Mutational analysis of a nanobody designed against a Cro/C1-type HTH domain

The site on this Cro/C1-type helix-turn-helix (HTH) DNA-binding domain protein posed a mixed chemical problem. Largely nonpolar helical surfaces lay beside both ends of the chain, so a binder had to cover hydrophobic side chains while accommodating polar backbone groups. All structures and binding effects described here were calculated and would require experiments to confirm them.

Target sequence: MYHVDVNKLNGKIAERNTTKEALADAIGINRSTFYRRLKTSTLTIRDIHGICKELSLTANEAVEIFLAA

Starting nanobody sequence: EVQLAESGGGLVEPGGSLRLSCAASGRIFSGAAFGWGRQAPGKQRELVATIGVGGGTNYVDSVKGRFTISRDNAKNTVYLQMNSLKPEDTAVYYCNAFRIDADLNPYESWGQGTQVTVSS

Predicted complex (target, then binder):
């Protein structure tokens, strides 16, 4: 229900010259599990923390992607 | 950490209305997203309404048009206005907060819940 803004997330992934696959690998999630959690809005708190750190998000960016609704 | 205290539950007839309140205490209300979840007997808890940091709202289909979530940052309070209540809305309703701090640590908190009973 707290939906990820996938467009903003994809933008940051591209900005950091990486991919969803590489991001999943870097945060230690199976790639298919990562895609499913994005599709079903079931990212865990640990998933979100890993994404924020791997993409070097600012706090404002993290809020816009994960909390803005 | 955000501490959450729900109030406003009770017994109401079908078609009636209730307004739930969630008093949030802690350091950062304006930087958190909030929601209302509910848990009926024998069922999993489900978020039914959310309100983001910027005030954008989302609802599950079963409550859309009947329930309205709002927030008052000056009072550190989140509300759920529930109209046209049905027996299937009977549940314990929980306030939820989700925030990300300056070090990018996410936090989720749930309140203790308030009972809403819609008797036919």
């Amino acid at each position: 229900m707290y939906h990820v803004d996938v467009n903003k997330l994809n933008g940051k992934i591209a900005e950091r010259n990486t991919t969803k696959e590489a991001l999943a690998d870097a945060i230690g999630i199976n790639r298919s599990t990562f895609y499913r959690r994005l599709k079903t809005s079931t990212l865990t708190i640990r998933d979100i923390h890993g994404i924020c750190k791997e993409l070097s998000l600012t706090a404002n960016e993290a809020v816009e992607i994960f909390l803005a609704a | 950490e955000v501490q959450l205290a729900e109030s406003g539950g009770g017994l109401v007839e079908p078609g009636g209305s209730l307004r739930l309140s969630c008093a949030a205490s802690g350091r950062i209300f304006s930087g958190a997203a909030f929601g209302w979840g509910r848990q009926a007997p024998g069922k999993q808890r489900e978020l039914v309404a959310t309100i983001g940091v910027g005030g954008g709202t989302n609802y599950v289909d079963s409550v859309k048009g009947r329930f309205t979530i709002s927030r008052d940052n000056a009072k550190n309070t989140v509300y759920l206005q529930m109209n046209s209540l049905k027996p299937e809305d009977t549940a314990v309703y929980y306030c939820n907060a989700f925030r990300i701090d300056a070090d990018l640590n996410p936090y989720e908190s749930w309140g203790q819940g308030t009972q809403v009973t819609v008797s036919s």

Residues were numbered sequentially along each chain, not by an antibody scheme. Each variant was built on and compared with the baseline, the best design up to that point.

The mutation L104I altered a leucine in the binder's CDR3 loop that lay against target C52, K53, L57 and A59. Its predicted affinity trailed that of the baseline. No reliable bound arrangement emerged, possibly because branching closer to the backbone fitted this surface poorly.

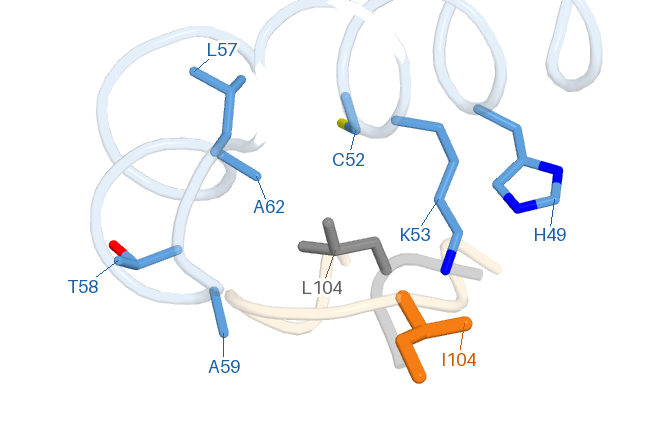
L104I is overlaid on the earlier pose, with the old side chain gray, the new one orange, and target residues including C52, K53, L57 and A59 blue. The close-ups each come from a single predicted structure, whose polar contacts are dashed; the discussion ignores those that don't recur across predictions.

N105G removed a CDR3 side chain that hydrogen-bonded to target H49. The binder was expected to grip about as tightly as before. Glycine only grazed H49, and binder D103 and L104 lost contacts, but I100 reached target A59 and V63, and P106 reached target I48. These gains may have offset the losses.

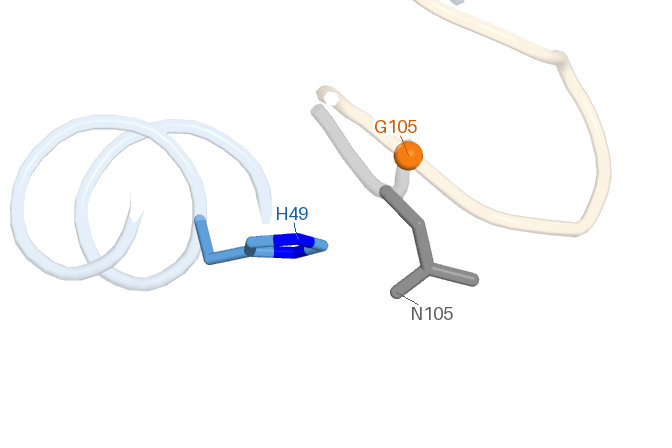
N105G is shown beside target H49.

F34W enlarged a CDR1 residue whose backbone hydrogen-bonded to target Y2. The modelled complex appeared about as stable as the baseline. Tryptophan scarcely met Y2 and the bond disappeared, suggesting that it was dispensable.

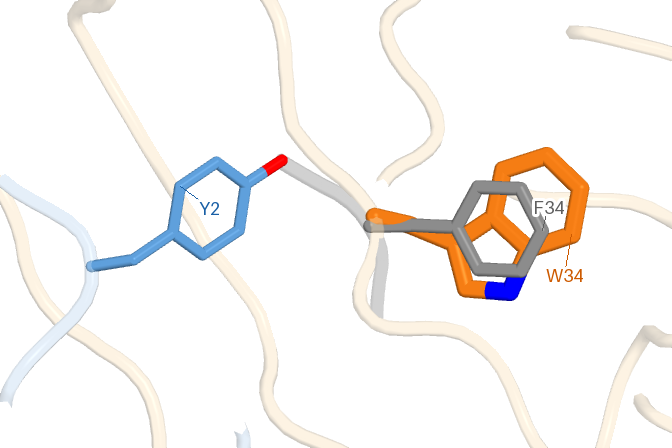
F34W is shown with target Y2.

F98N put a small amide in place of a CDR3 ring that contacted target Y2, I45, I48 and L67. Predicted engagement remained roughly steady. Asparagine retained only L67, while binder N58 reached target A69, I100 reached target V63, and other CDR3 contacts lapsed. The ring apparently offered little net advantage despite its reach.

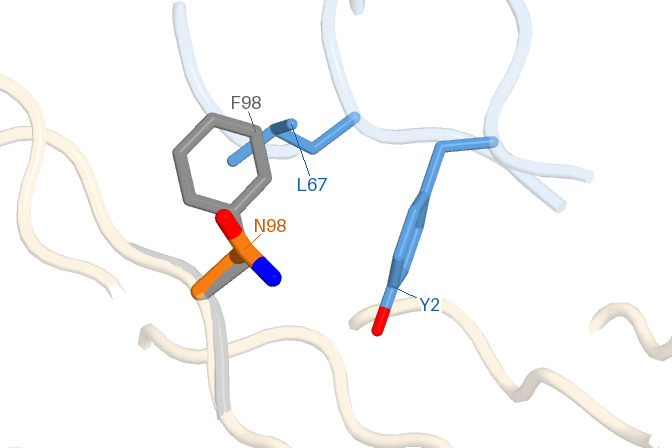
F98N is shown near target Y2 and L67, with the old binder superimposed on the new pose.

R99S removed a positive charge from a CDR3 position that only brushed target L67. Binding was predicted to be essentially untouched. Serine stayed equally peripheral, consistent with a minor role for this side chain.

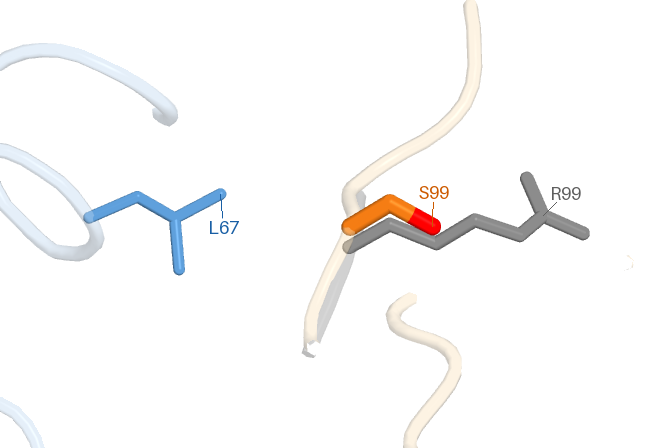
R99S is shown with target L67.

G35I added a branched side chain where the CDR1 backbone hydrogen-bonded to target Y2. Computed affinity fell, leaving the starting design as the baseline. The variant had no dependable pose; the added bulk may have obstructed the approach of Y2.

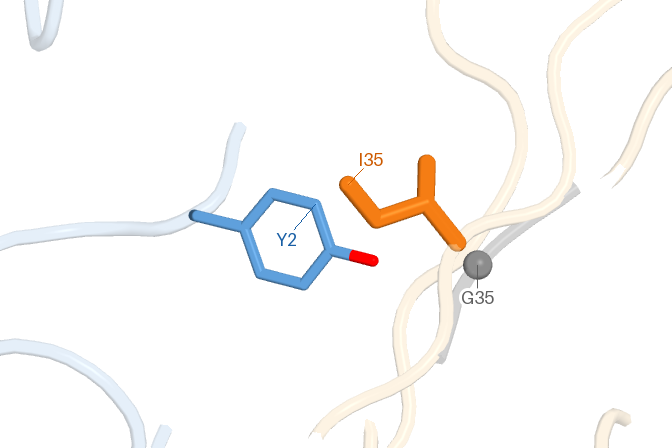
G35I is overlaid on the earlier pose beside target Y2.

F98L exchanged the ring lying against target Y2, I45, I48 and L67 for a smaller aliphatic group. Predicted affinity far exceeded that of the baseline, and the mutation was carried forward. Leucine kept Y2 and L67, binder N96 gained a backbone hydrogen bond to Y2, and binder E108 settled against I45. Leucine plausibly let its neighbors fit better while preserving nonpolar character that asparagine lacked.

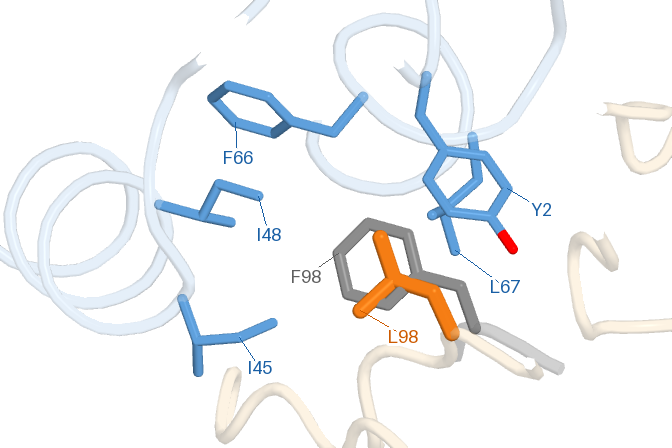
F98L is shown among target Y2, I45, I48, F66 and L67.

G54I and P106H together changed a CDR2 glycine that skimmed target A68 and a CDR3 proline resting on target I45 and H49. The binder was expected to grip far more loosely than the baseline. No convincing complex was obtained. Loss of proline's loop constraint or crowding at position 54 could have been responsible.

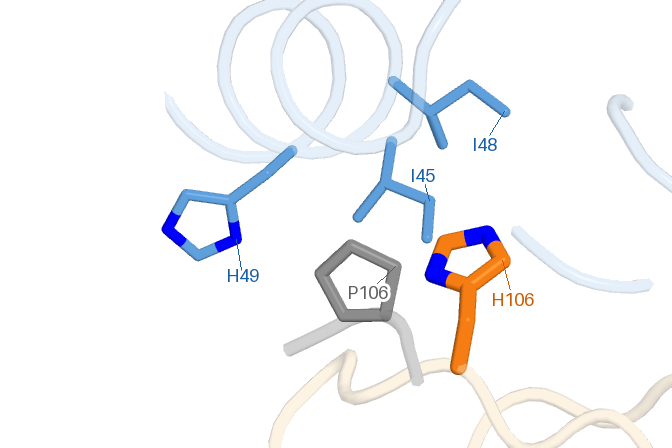
P106H is shown with target I45, I48 and H49.

A33T and G35L enlarged two CDR1 residues: the alanine contacted target Y2 and L67, and the glycine backbone bonded to Y2. The modelled complex appeared much less stable, and its geometry was uncertain. As with G35I, bulk at position 35 may have interfered, although A33T could also have contributed.

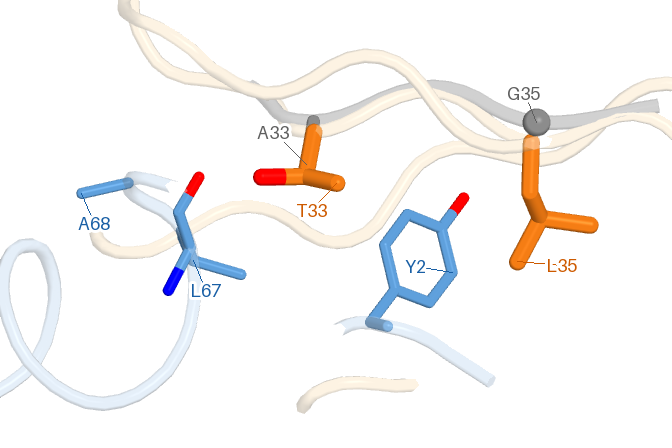
A33T and G35L are overlaid on the earlier pose near target Y2, L67 and A68.

G54N and N58Y were combined in CDR2, where the glycine grazed target A68 and the asparagine now lay against target H3. Predicted engagement intensified greatly, and both mutations entered the baseline. Y58 stayed on H3, whereas N54 made no persistent contact. Binder R45 and L47 gained contact with target M1, and binder T50 hydrogen-bonded to the backbone of target A69, while binder A33, G35 and L47 released target Y2. An aromatic ring may have suited the histidine, but neither mutation was tested alone.

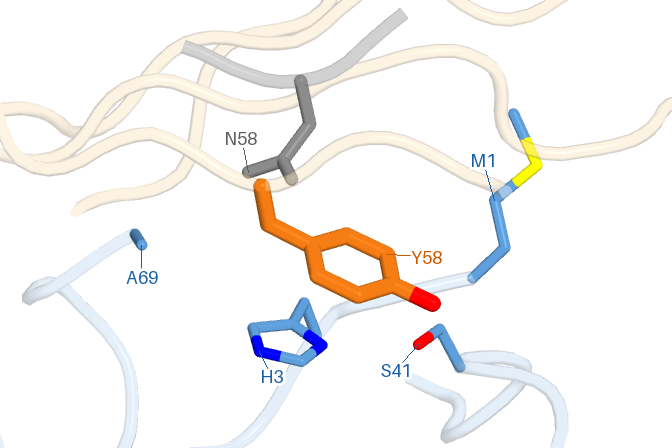
N58Y is shown with target M1, H3, S41 and A69.

I28T introduced a smaller, polar residue at a CDR1 position with no sustained target contact. Binding was predicted to improve, and the mutation was retained. Threonine likewise stayed off the target, while binder P106 gained contact with target I48. The local contacts did not explain the improvement.

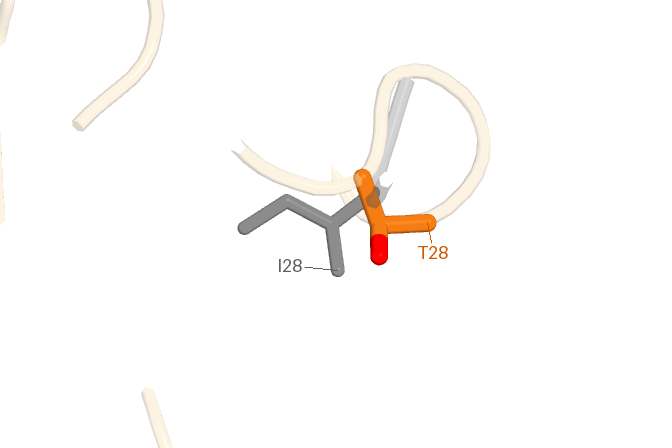
I28T is shown with no target residue near enough to draw.

L98I and D103E altered the leucine then touching target Y2, I48 and L67 and a CDR3 aspartate whose backbone bonded to target K53. Computed affinity fell. E103 preserved that bond, but I98 lost I48 and, among other shifts, binder E108 lost its hydrogen bond and packing with Y2. Altered branching at position 98 was a plausible cause, though it was not isolated.

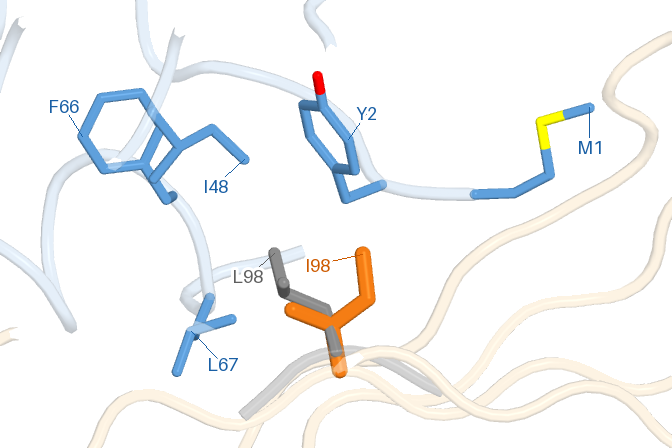
L98I is shown among target M1, Y2, I48, F66 and L67.

D103N neutralized the same aspartate, whose main chain bonded to target K53. Predicted affinity roughly equalled that of the baseline, which was kept. The bond persisted, as it had with glutamate, suggesting that it did not depend on side-chain charge.

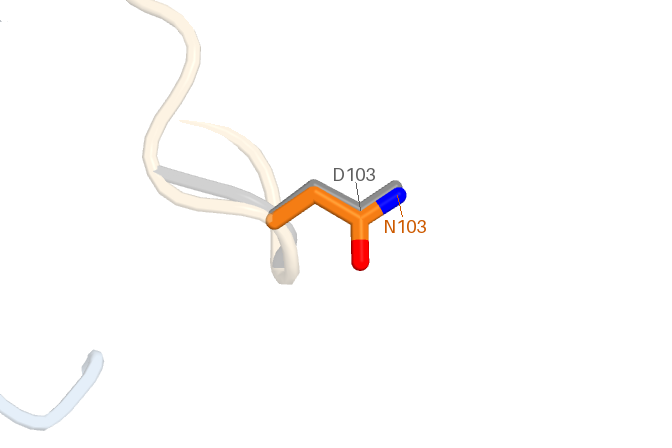
D103N is shown with no target residue within drawing range.

L98Y and L104T replaced two CDR3 leucines, the former against target Y2, I48 and L67 and the latter against target C52. The expected grip was far looser, and the binder could not be placed reliably. Tyrosine may have restored unfavorable aromatic bulk, and threonine shared isoleucine's branching near the backbone, but their effects could not be separated.

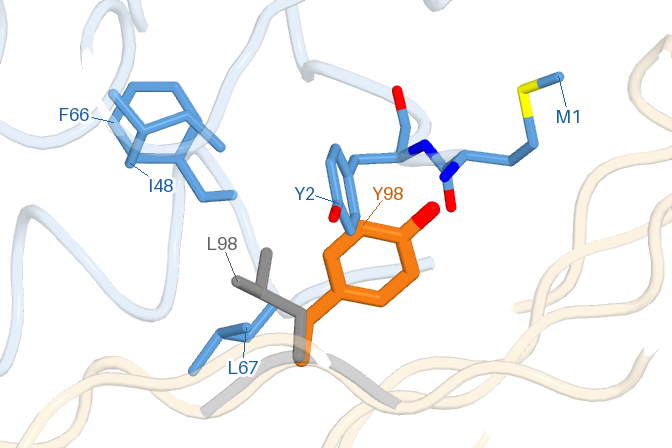
L98Y is overlaid on the earlier pose among target M1, Y2, I48, F66 and L67.

L104I was then made on the updated baseline, where the leucine contacted only target C52. The modelled complex appeared far less stable and again lacked a well-defined arrangement. Because the two residues are isomers, side-chain shape probably mattered beyond hydrophobicity alone.

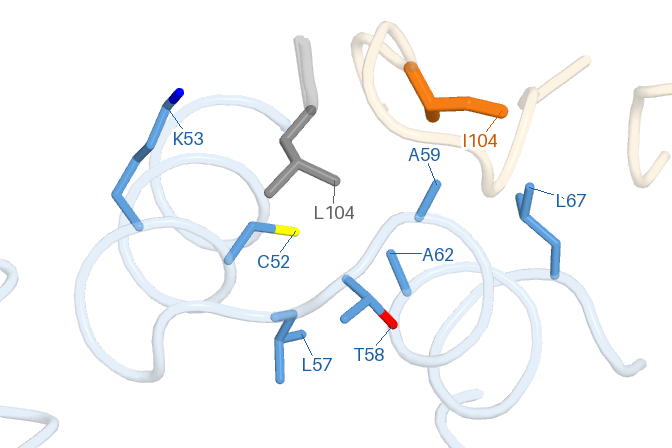
L104I is overlaid on the earlier pose near target C52, K53, L57 and A59.

G52P constrained a CDR2 position in glancing contact with target L67, A68 and A69. Predicted engagement faded sharply, with no trustworthy pose. Proline may have distorted the loop where the adjacent binder V53 met the target's C-terminal segment.

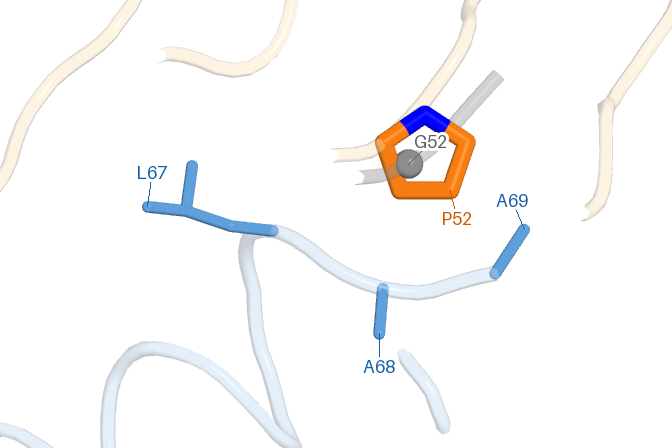
G52P is shown with target L67, A68 and A69.

N96R placed a long, cationic side chain at a CDR3 position that hydrogen-bonded to the backbone of target M1. Binding was predicted to be compromised. Arginine kept that bond and reached target Y2, but binder T50 lost target H3 and binder E108 lost target I45. Accommodating the larger residue may have displaced these contacts.

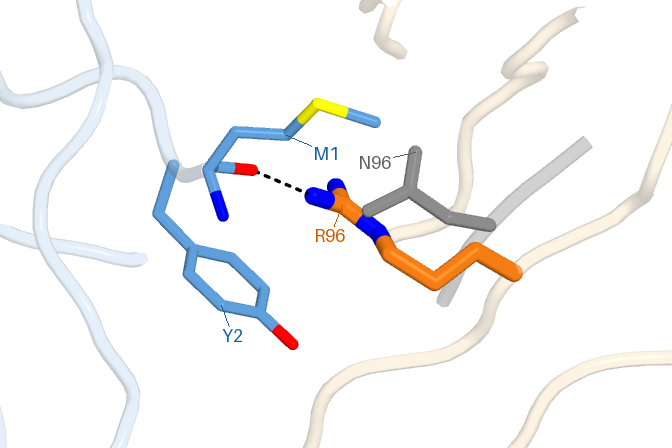
N96R is shown with target M1 and Y2.

The best design overall carried I28T, G54N, N58Y and F98L. It was predicted to bind far better than the starting nanobody, and its interface was modelled with confidence.

Final sequence: EVQLAESGGGLVEPGGSLRLSCAASGRTFSGAAFGWGRQAPGKQRELVATIGVNGGTYYVDSVKGRFTISRDNAKNTVYLQMNSLKPEDTAVYYCNALRIDADLNPYESWGQGTQVTVSS

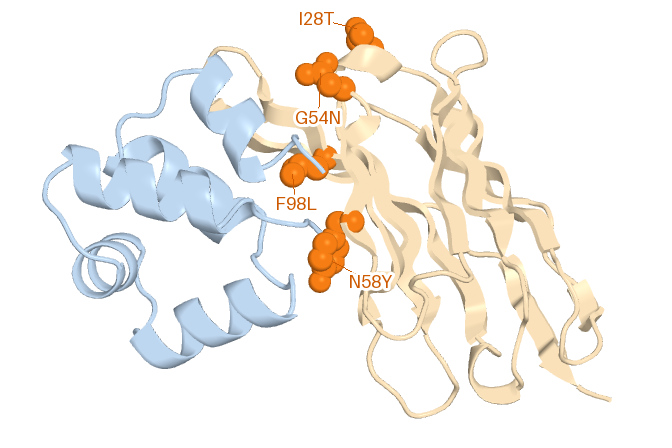
The whole final complex is shown with the target pale blue, the binder pale orange and the side chains that differ from the start as orange spheres.

Taken together, the predictions favored a nonpolar CDR3 surface of particular shape. Leucine was preferred at binder position 98, against target Y2, I48 and L67, and at position 104, against target C52. Alongside them, binder I100 covered target A62, F66 and L67, and binder P106 covered target I45, I48 and H49, although neither was varied alone.

The favored design also held both target termini. Binder R45, L47 and W110 surrounded target M1, whose backbone bonded to the compact amide of binder N96, while binder E108 bonded to target Y2 and the aromatic Y58 lay on target H3. At the other end, binder T50 and V53 bonded to the backbones of target A69 and L67, respectively. Y58 was favored as a pair with N54, and threonine was preferred to isoleucine at position 28, away from the interface.

Binder positions 34, 99, 103 and 105 each tolerated a single mutation with little predicted effect. The predictions argued against branching near the backbone at 104, bulk at 35, proline at 52 and arginine at 96, and, from paired mutations only, against isoleucine or tyrosine at 98 and the combination of G54I with P106H.